# A nanobody against a bacterial metallo-beta-lactamase domain-containing protein

The target was a bacterial metallo-beta-lactamase domain-containing protein.

Target sequence: MEVFFPGSSKVDRRFAVEFVELREREPTLVGPASVTPFVVKHASGAPAYALRVEYGERVISYSGDTEWTESLVDAARGADLFVCEAYFFEKKIKYHLDYQTLRENRHRLDCRRVVLTHMKADMLHRHDEADMECAHDGLVITL

Starting nanobody, numbered sequentially along the chain: DVQLVESGGGLVQPGGSLRLSCAASESISSAALMAWYRQGPGEQRELVAVITRIGLTNYADSVKGRFTISRDNAKNMVYLLMSNLRPEDTAVYYCNRGAYGPWGQGTQVTVSS

In silico complex, binder last:
Amino acid sequence: MEVFFPGSSKVDRRFAVEFVELREREPTLVGPASVTPFVVKHASGAPAYALRVEYGERVISYSGDTEWTESLVDAARGADLFVCEAYFFEKKIKYHLDYQTLRENRHRLDCRRVVLTHMKADMLHRHDEADMECAHDGLVITL
Amino acid sequence: DVQLVESGGGLVQPGGSLRLSCAASESISSAALMAWYRQGPGEQRELVAVITRIGLTNYADSVKGRFTISRDNAKNMVYLLMSNLRPEDTAVYYCNRGAYGPWGQGTQVTVSS
């Protein structure tokens, strides 16, 4: 029991927290990995980014929430895995990417594997109609 | 293991230029990133420049605008073009695949009047 001071339960086990500013299209080393942000189309209080993470000989990219934007082509280039939003199956909504738009542009994404995520009920109910791989709870990908 | 051999160092006057080379024993085309590091006398090894598989680059603030990293995958080479050299750039320079794997011998750069 930590009876001698407030917050005593975390005194000897605290970890250092370091904030690292990312700059668009500049790779930044974070431990053994390189992280590169790409500005995308989403309304927020801060710049919205797709992220490209490079580690060893593996590359994973993540779209974030975004409309289709040309930055996604660059973010996904050469990736082993691109995890990409597909919010609705066909419905176009501002600041979000639908499956149909993504499918039409898939040929421009030079990556080995695309896995769809951030799907609303419409997209989830129709995932069997998609000819692209959809994520699910508990999905594990080994690269 | 990939062997990396640095060369091109030497003695140069302040304001001078040098081009360092890093020869790899195996193809580097699949390497997600390549980097240059340096270690001055009594100092820790520090990152100088990085280049990714797709050619994106970044630099330590102390060298930004003066140094240029590049890679030639066909020749299994990584380069560091150093311009406007200063005495504080004096160090042994190493290339590596993101600070993993064995370090080479490095190449000495000495900037002195």

All structures and binding effects described here were computed, and only experiments could confirm them.

## Contacts across the three loops

The first step was A32S/Y100F. In CDR1, Ala32 lay against target Glu54 and shared a backbone hydrogen bond with target Gly56, while Tyr100 in CDR3 rested on target Pro32. Predicted binding was essentially unchanged, and the starting design was retained. Phe100 extended its packing to target Tyr55 and Gly56, but Ser32 only grazed target Gly56 and Glu57, and the binder's Ser30 lost its hydrogen bond to that glutamate. The gains and losses may have cancelled.

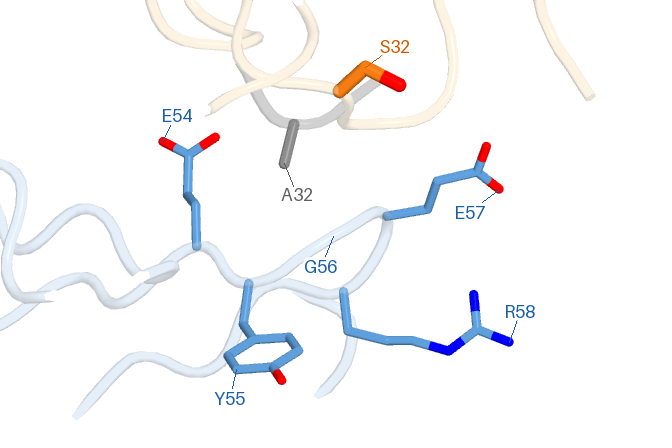
A32S is shown near target Glu54, Gly56 and Glu57, with the old side chain in gray, the new one in orange and target residues in blue. Each close-up shows one of several predicted models, with close polar atoms joined by dashes; the text counts only contacts that most of the models share.

A99N replaced a CDR3 alanine that had no lasting contact with the target. It left predicted binding about the same and was not kept. Asn99 also failed to engage the target, so its amide apparently found no partner there.

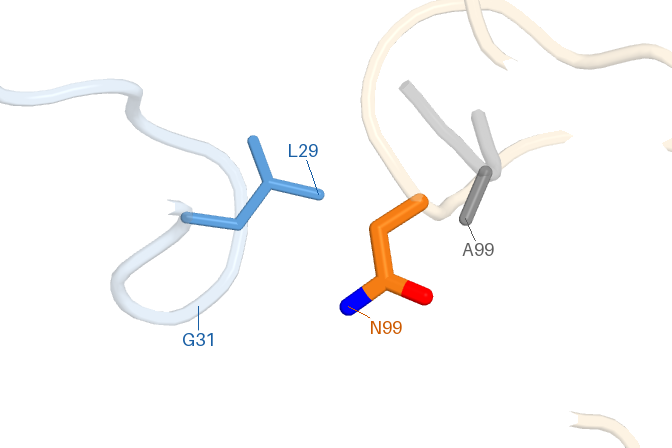
A99N is shown with target Leu29 and Gly31.

R53K/G98F altered two loops. Arg53 in CDR2 hydrogen-bonded to the backbone of target Glu57 and Gly78, whereas Gly98 in CDR3 made no steady contact. Predicted binding improved, and this variant became the best design so far. Lys53 used its own backbone to bond with target Glu54, and Phe98 settled against target Leu29 and Pro32. The binder's Ala99 also reached target Pro32, although Ala32 lost its packing on target Glu54. An aromatic ring covering nonpolar surface is a plausible source of the gain, but neither mutation was tested alone.

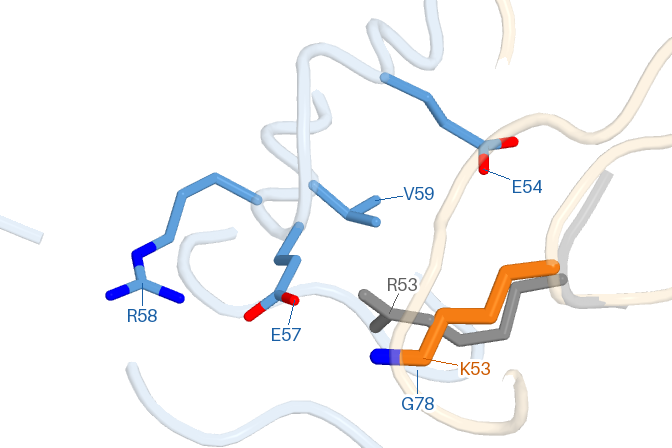
R53K is shown with target Glu54, Glu57 and Gly78.

## CDR2 and the target's arginines

I54R changed a CDR2 isoleucine that nestled against target Arg52 and Arg77. Predicted binding was sharply reduced, and the mutation was discarded. No reliable binding pose emerged. Arginine has a hydrocarbon stem on which a nonpolar side chain can rest, and the mutation probably spoiled such a fit, with charge repulsion as a possible further cost.

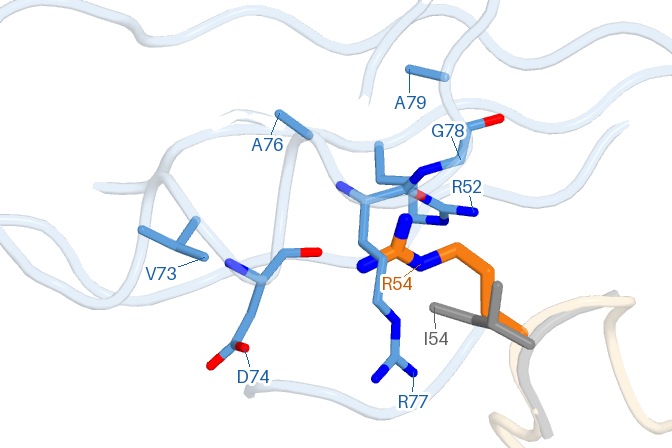
I54R is laid onto the earlier design's pose, near target Arg52, Asp74 and Arg77.

V50M/I54Q changed the same isoleucine together with Val50, which touched target Leu29. The pair caused a large reduction in predicted binding and was dropped. The nanobody could not be placed with confidence. A longer methionine might have crowded the target leucine, or a polar glutamine might have packed poorly on the arginines, but the two effects could not be separated.

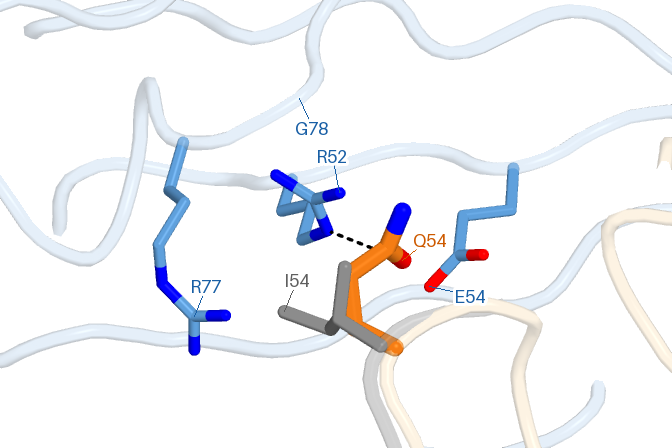
I54Q is shown with target Arg52, Glu54 and Arg77.

L56I exchanged the leucine lying on target Pro27 and Thr36 for its isomer. Predicted binding was greatly reduced, so Leu56 stayed. The variant had no well-defined pose. Because isoleucine branches closer to the backbone but is similar in size and hydrophobicity, the result suggested that shape mattered here.

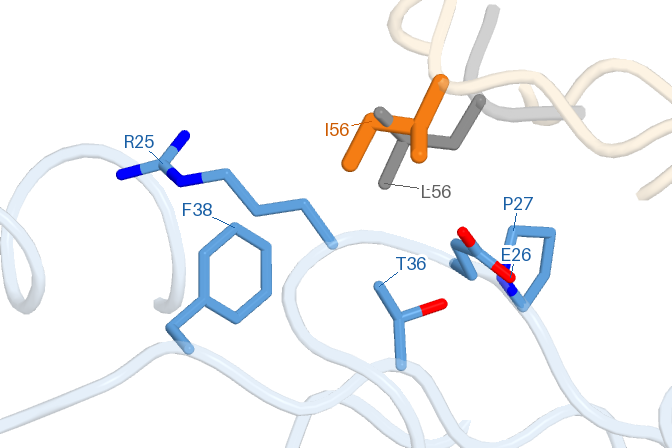
L56I is shown with target Arg25, Pro27, Thr36 and Phe38.

## CDR1 and CDR2 along the target's strands

L33Q put an amide in place of the CDR1 leucine that packed against target Ser34. This reduced predicted binding and was rejected. Gln33 formed a hydrogen bond to the backbone of target Pro32, but the packing on the serine disappeared. The new bond probably did not repay the lost nonpolar contact and the cost of removing water from the amide.

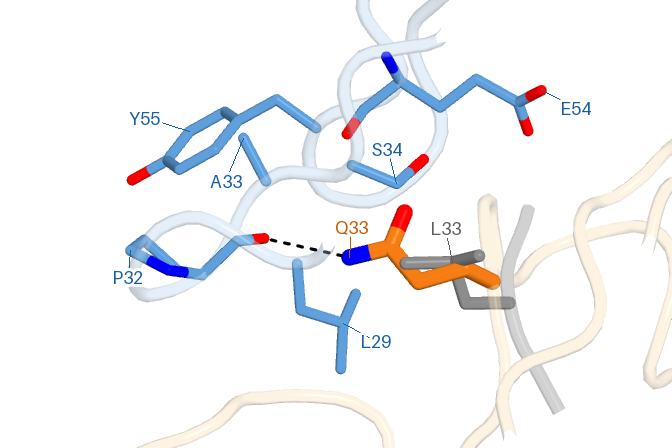
L33Q is shown with target Leu29, Pro32, Ser34 and Glu54.

I54L was another exchange of isomers, at the residue resting on target Arg52 and Arg77. A steep reduction in predicted binding followed, and the isoleucine was retained. The modelled complex had no dependable arrangement. Since leucine is also nonpolar, the site seemed to need isoleucine's particular shape, with a branch at the beta carbon.

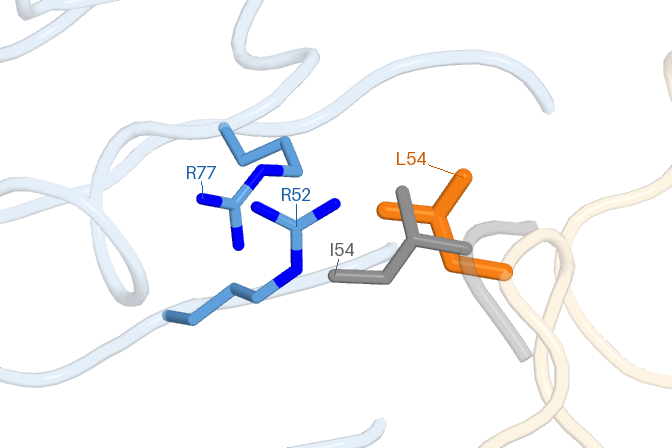
I54L is shown with target Arg52 and Arg77.

T57V replaced the hydroxyl of a CDR2 threonine, which only brushed target Pro27, with a methyl group. Predicted binding hardly changed, and the mutation was not adopted. Val57 made the same glancing contact, suggesting that the hydroxyl contributed little.

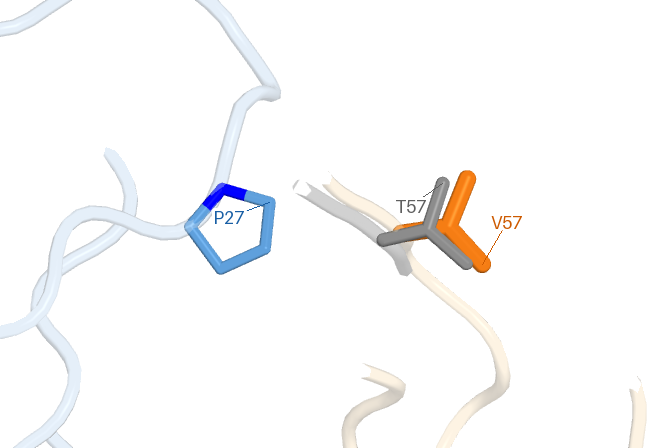
T57V is shown beside target Pro27.

A32Q/L33P changed neighbors in CDR1, where Ala32 held its backbone hydrogen bond to target Gly56 and Leu33 met target Ser34. Predicted binding was severely reduced, and neither mutation went forward. No convincing pose was found. Glutamine adds bulk, and proline restricts the backbone and removes its amide hydrogen, so either could have disturbed this close approach to the target.

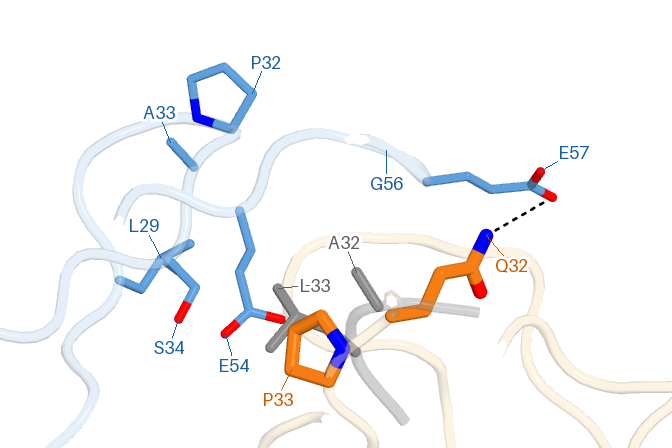
A32Q/L33P is shown with target Ser34, Glu54, Gly56 and neighboring residues.

I54D introduced a negative charge where the isoleucine contacted target Arg52 and Arg77. The reduction in predicted binding was large, and the variant was set aside. Although aspartate could in principle form a salt bridge with either arginine, no trustworthy pose resulted. With both charges and leucine disfavored, close nonpolar fit appeared more important than charge pairing.

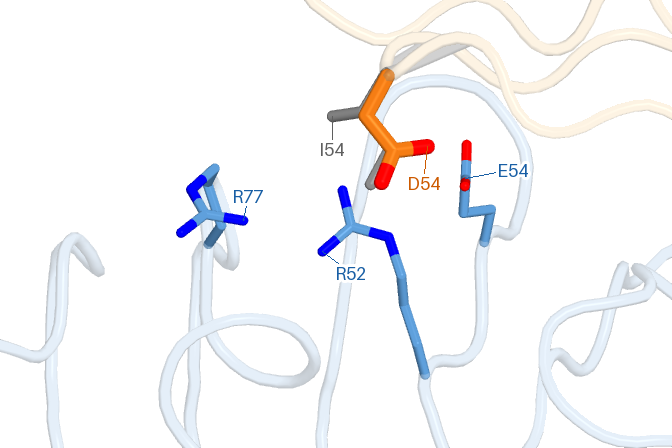
I54D is shown with target Arg52, Glu54 and Arg77.

L56W placed a bulky ring system where leucine sat on target Pro27 and Thr36. It too reduced predicted binding sharply and was not retained. The binding mode became uncertain. Taken with L56I, this suggested a site that suited leucine's outline and accepted neither different branching nor much more bulk.

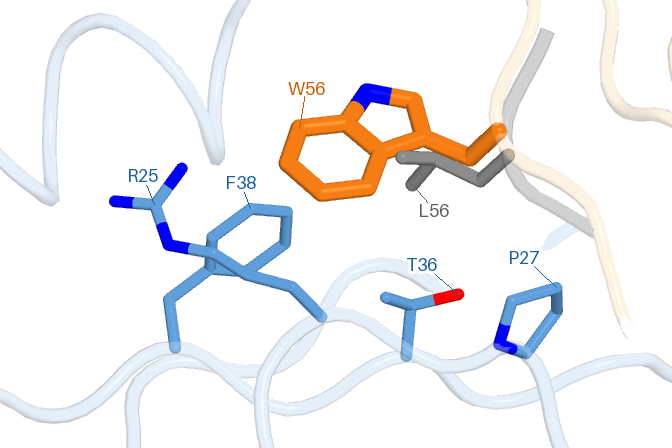
L56W is shown with target Arg25, Pro27, Thr36 and Phe38.

T57P returned to the threonine at the fringe of target Pro27. Predicted binding was improved, making this the best design so far. Pro57 itself only skimmed target Glu26 and Pro27, but the binder's Leu56 shifted from target Pro27 toward Arg25, and its Ala32 regained contact with target Glu54. Since valine had made no difference, the benefit probably came from proline constraining the backbone, an effect that its slight contacts would not reveal.

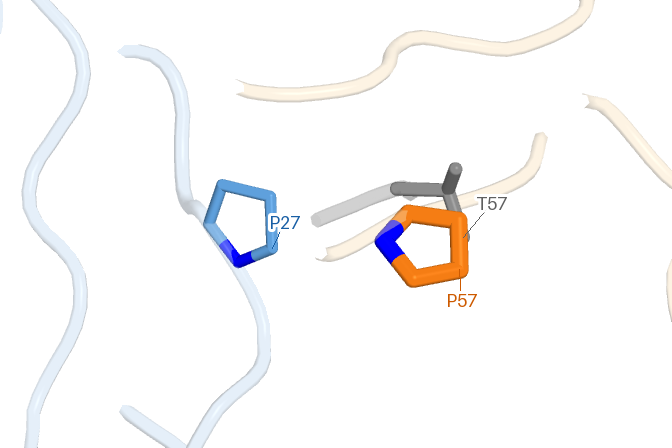
T57P is shown beside target Pro27.

I54Q/N58T changed the isoleucine on target Arg52 and Arg77 along with Asn58, which packed on target Pro27 and hydrogen-bonded to its backbone. Predicted binding was heavily reduced, and both mutations were abandoned. The position of the nanobody was left unresolved. Every other variant lacking Ile54 had behaved similarly, so the glutamine was the likelier cause, and the effect of Thr58 remained unknown.

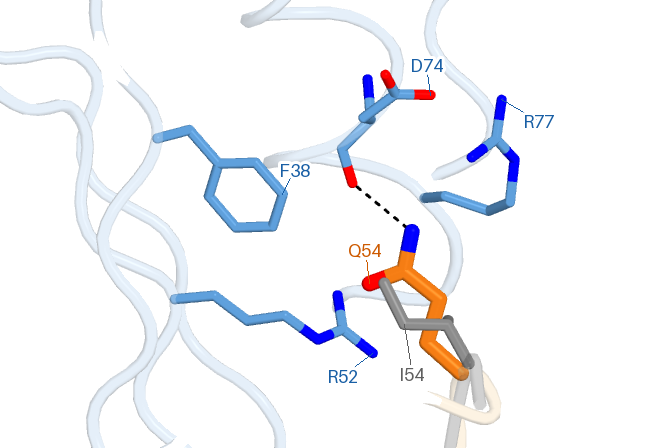
I54Q is shown with target Phe38, Arg52, Asp74 and Arg77.

L33P, now on its own, replaced the leucine against target Ser34. Again predicted binding was greatly reduced, and the leucine was kept. With no credible pose, proline alone seemed sufficient to explain the earlier result for A32Q/L33P. Both glutamine and proline presumably gave up leucine's packing, and proline may also have distorted the loop.

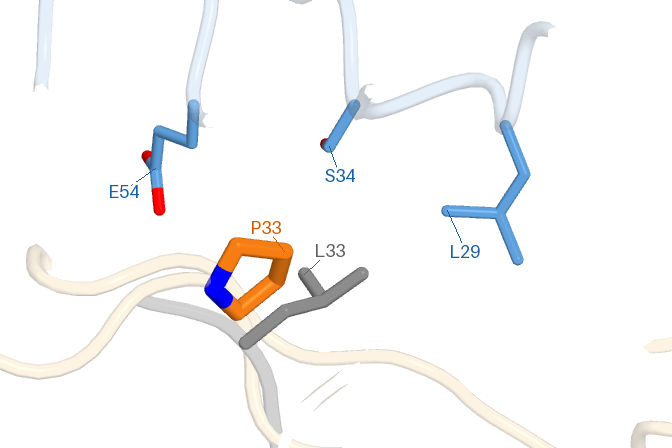
L33P is shown with target Leu29, Ser34 and Glu54.

## The margins of CDR1 and CDR2

A31F enlarged a CDR1 alanine that made only faint contact with target Glu57. The mutation improved predicted binding and joined the best design so far. Phe31 packed against the glutamate, probably covering its methylene groups while leaving the carboxylate available for a salt bridge with the binder's Arg97.

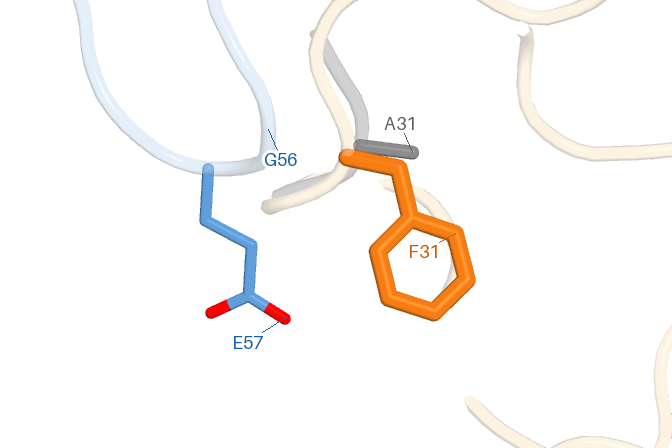
A31F is shown with target Gly56 and Glu57.

N58W replaced the asparagine that by then lay against target Glu26 and Pro27 and bonded to the proline's backbone. Predicted binding improved, and the mutation was carried forward. Trp58 gave up those contacts to pack on target Leu29. The binder's Leu33 added contacts with target Ala33 and Glu54, and Leu56 returned to target Pro27 while losing a contact with target Phe38. Burial of the target leucine under a broad ring, together with these adjustments, probably outweighed the lost hydrogen bond.

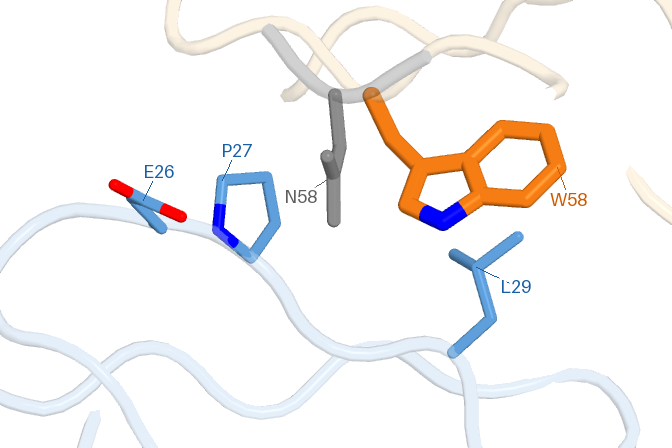
N58W is shown with target Glu26, Pro27 and Leu29.

## The interface as a whole

The best design overall carried A31F/R53K/T57P/N58W/G98F. Its predicted binding was greatly improved over the start, although the modelled interface was only moderately certain.

Final nanobody: DVQLVESGGGLVQPGGSLRLSCAASESISSFALMAWYRQGPGEQRELVAVITKIGLPWYADSVKGRFTISRDNAKNMVYLLMSNLRPEDTAVYYCNRFAYGPWGQGTQVTVSS

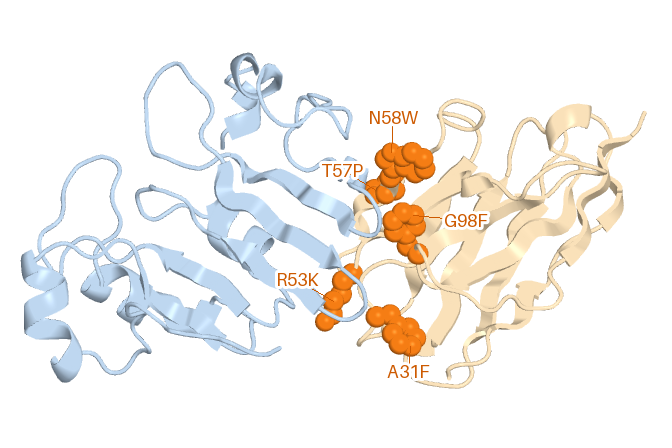
The final complex is shown with the target in pale blue, the binder in pale orange and the side chains that differ from the start as orange spheres.

The predictions favored a closely fitted nonpolar core on the binder: Ile54 against target Arg52 and Arg77, Leu56 against target Arg25 and Pro27, and Leu33 against target Ala33, Ser34 and Glu54. Around it they favored aromatic side chains, with Trp58 on target Leu29, Phe31 on target Glu57 and Phe98 on target Leu29 and Pro32, although Phe98 was only assessed together with Lys53. Proline was preferred at binder position 57, probably for its effect on the backbone.

The accompanying polar contacts, whose individual value was not isolated, linked binder Ala32 to target Gly56, binder Lys53 to target Glu54 and Gly78, and binder Arg97 to target Glu57. The predictions argued against charge at binder position 54, a bulky ring at 56, glutamine or proline at 33, and even an exchange of leucine and isoleucine at 54 or 56. They favored preserving the shape of this core and adding nonpolar contact at its edges.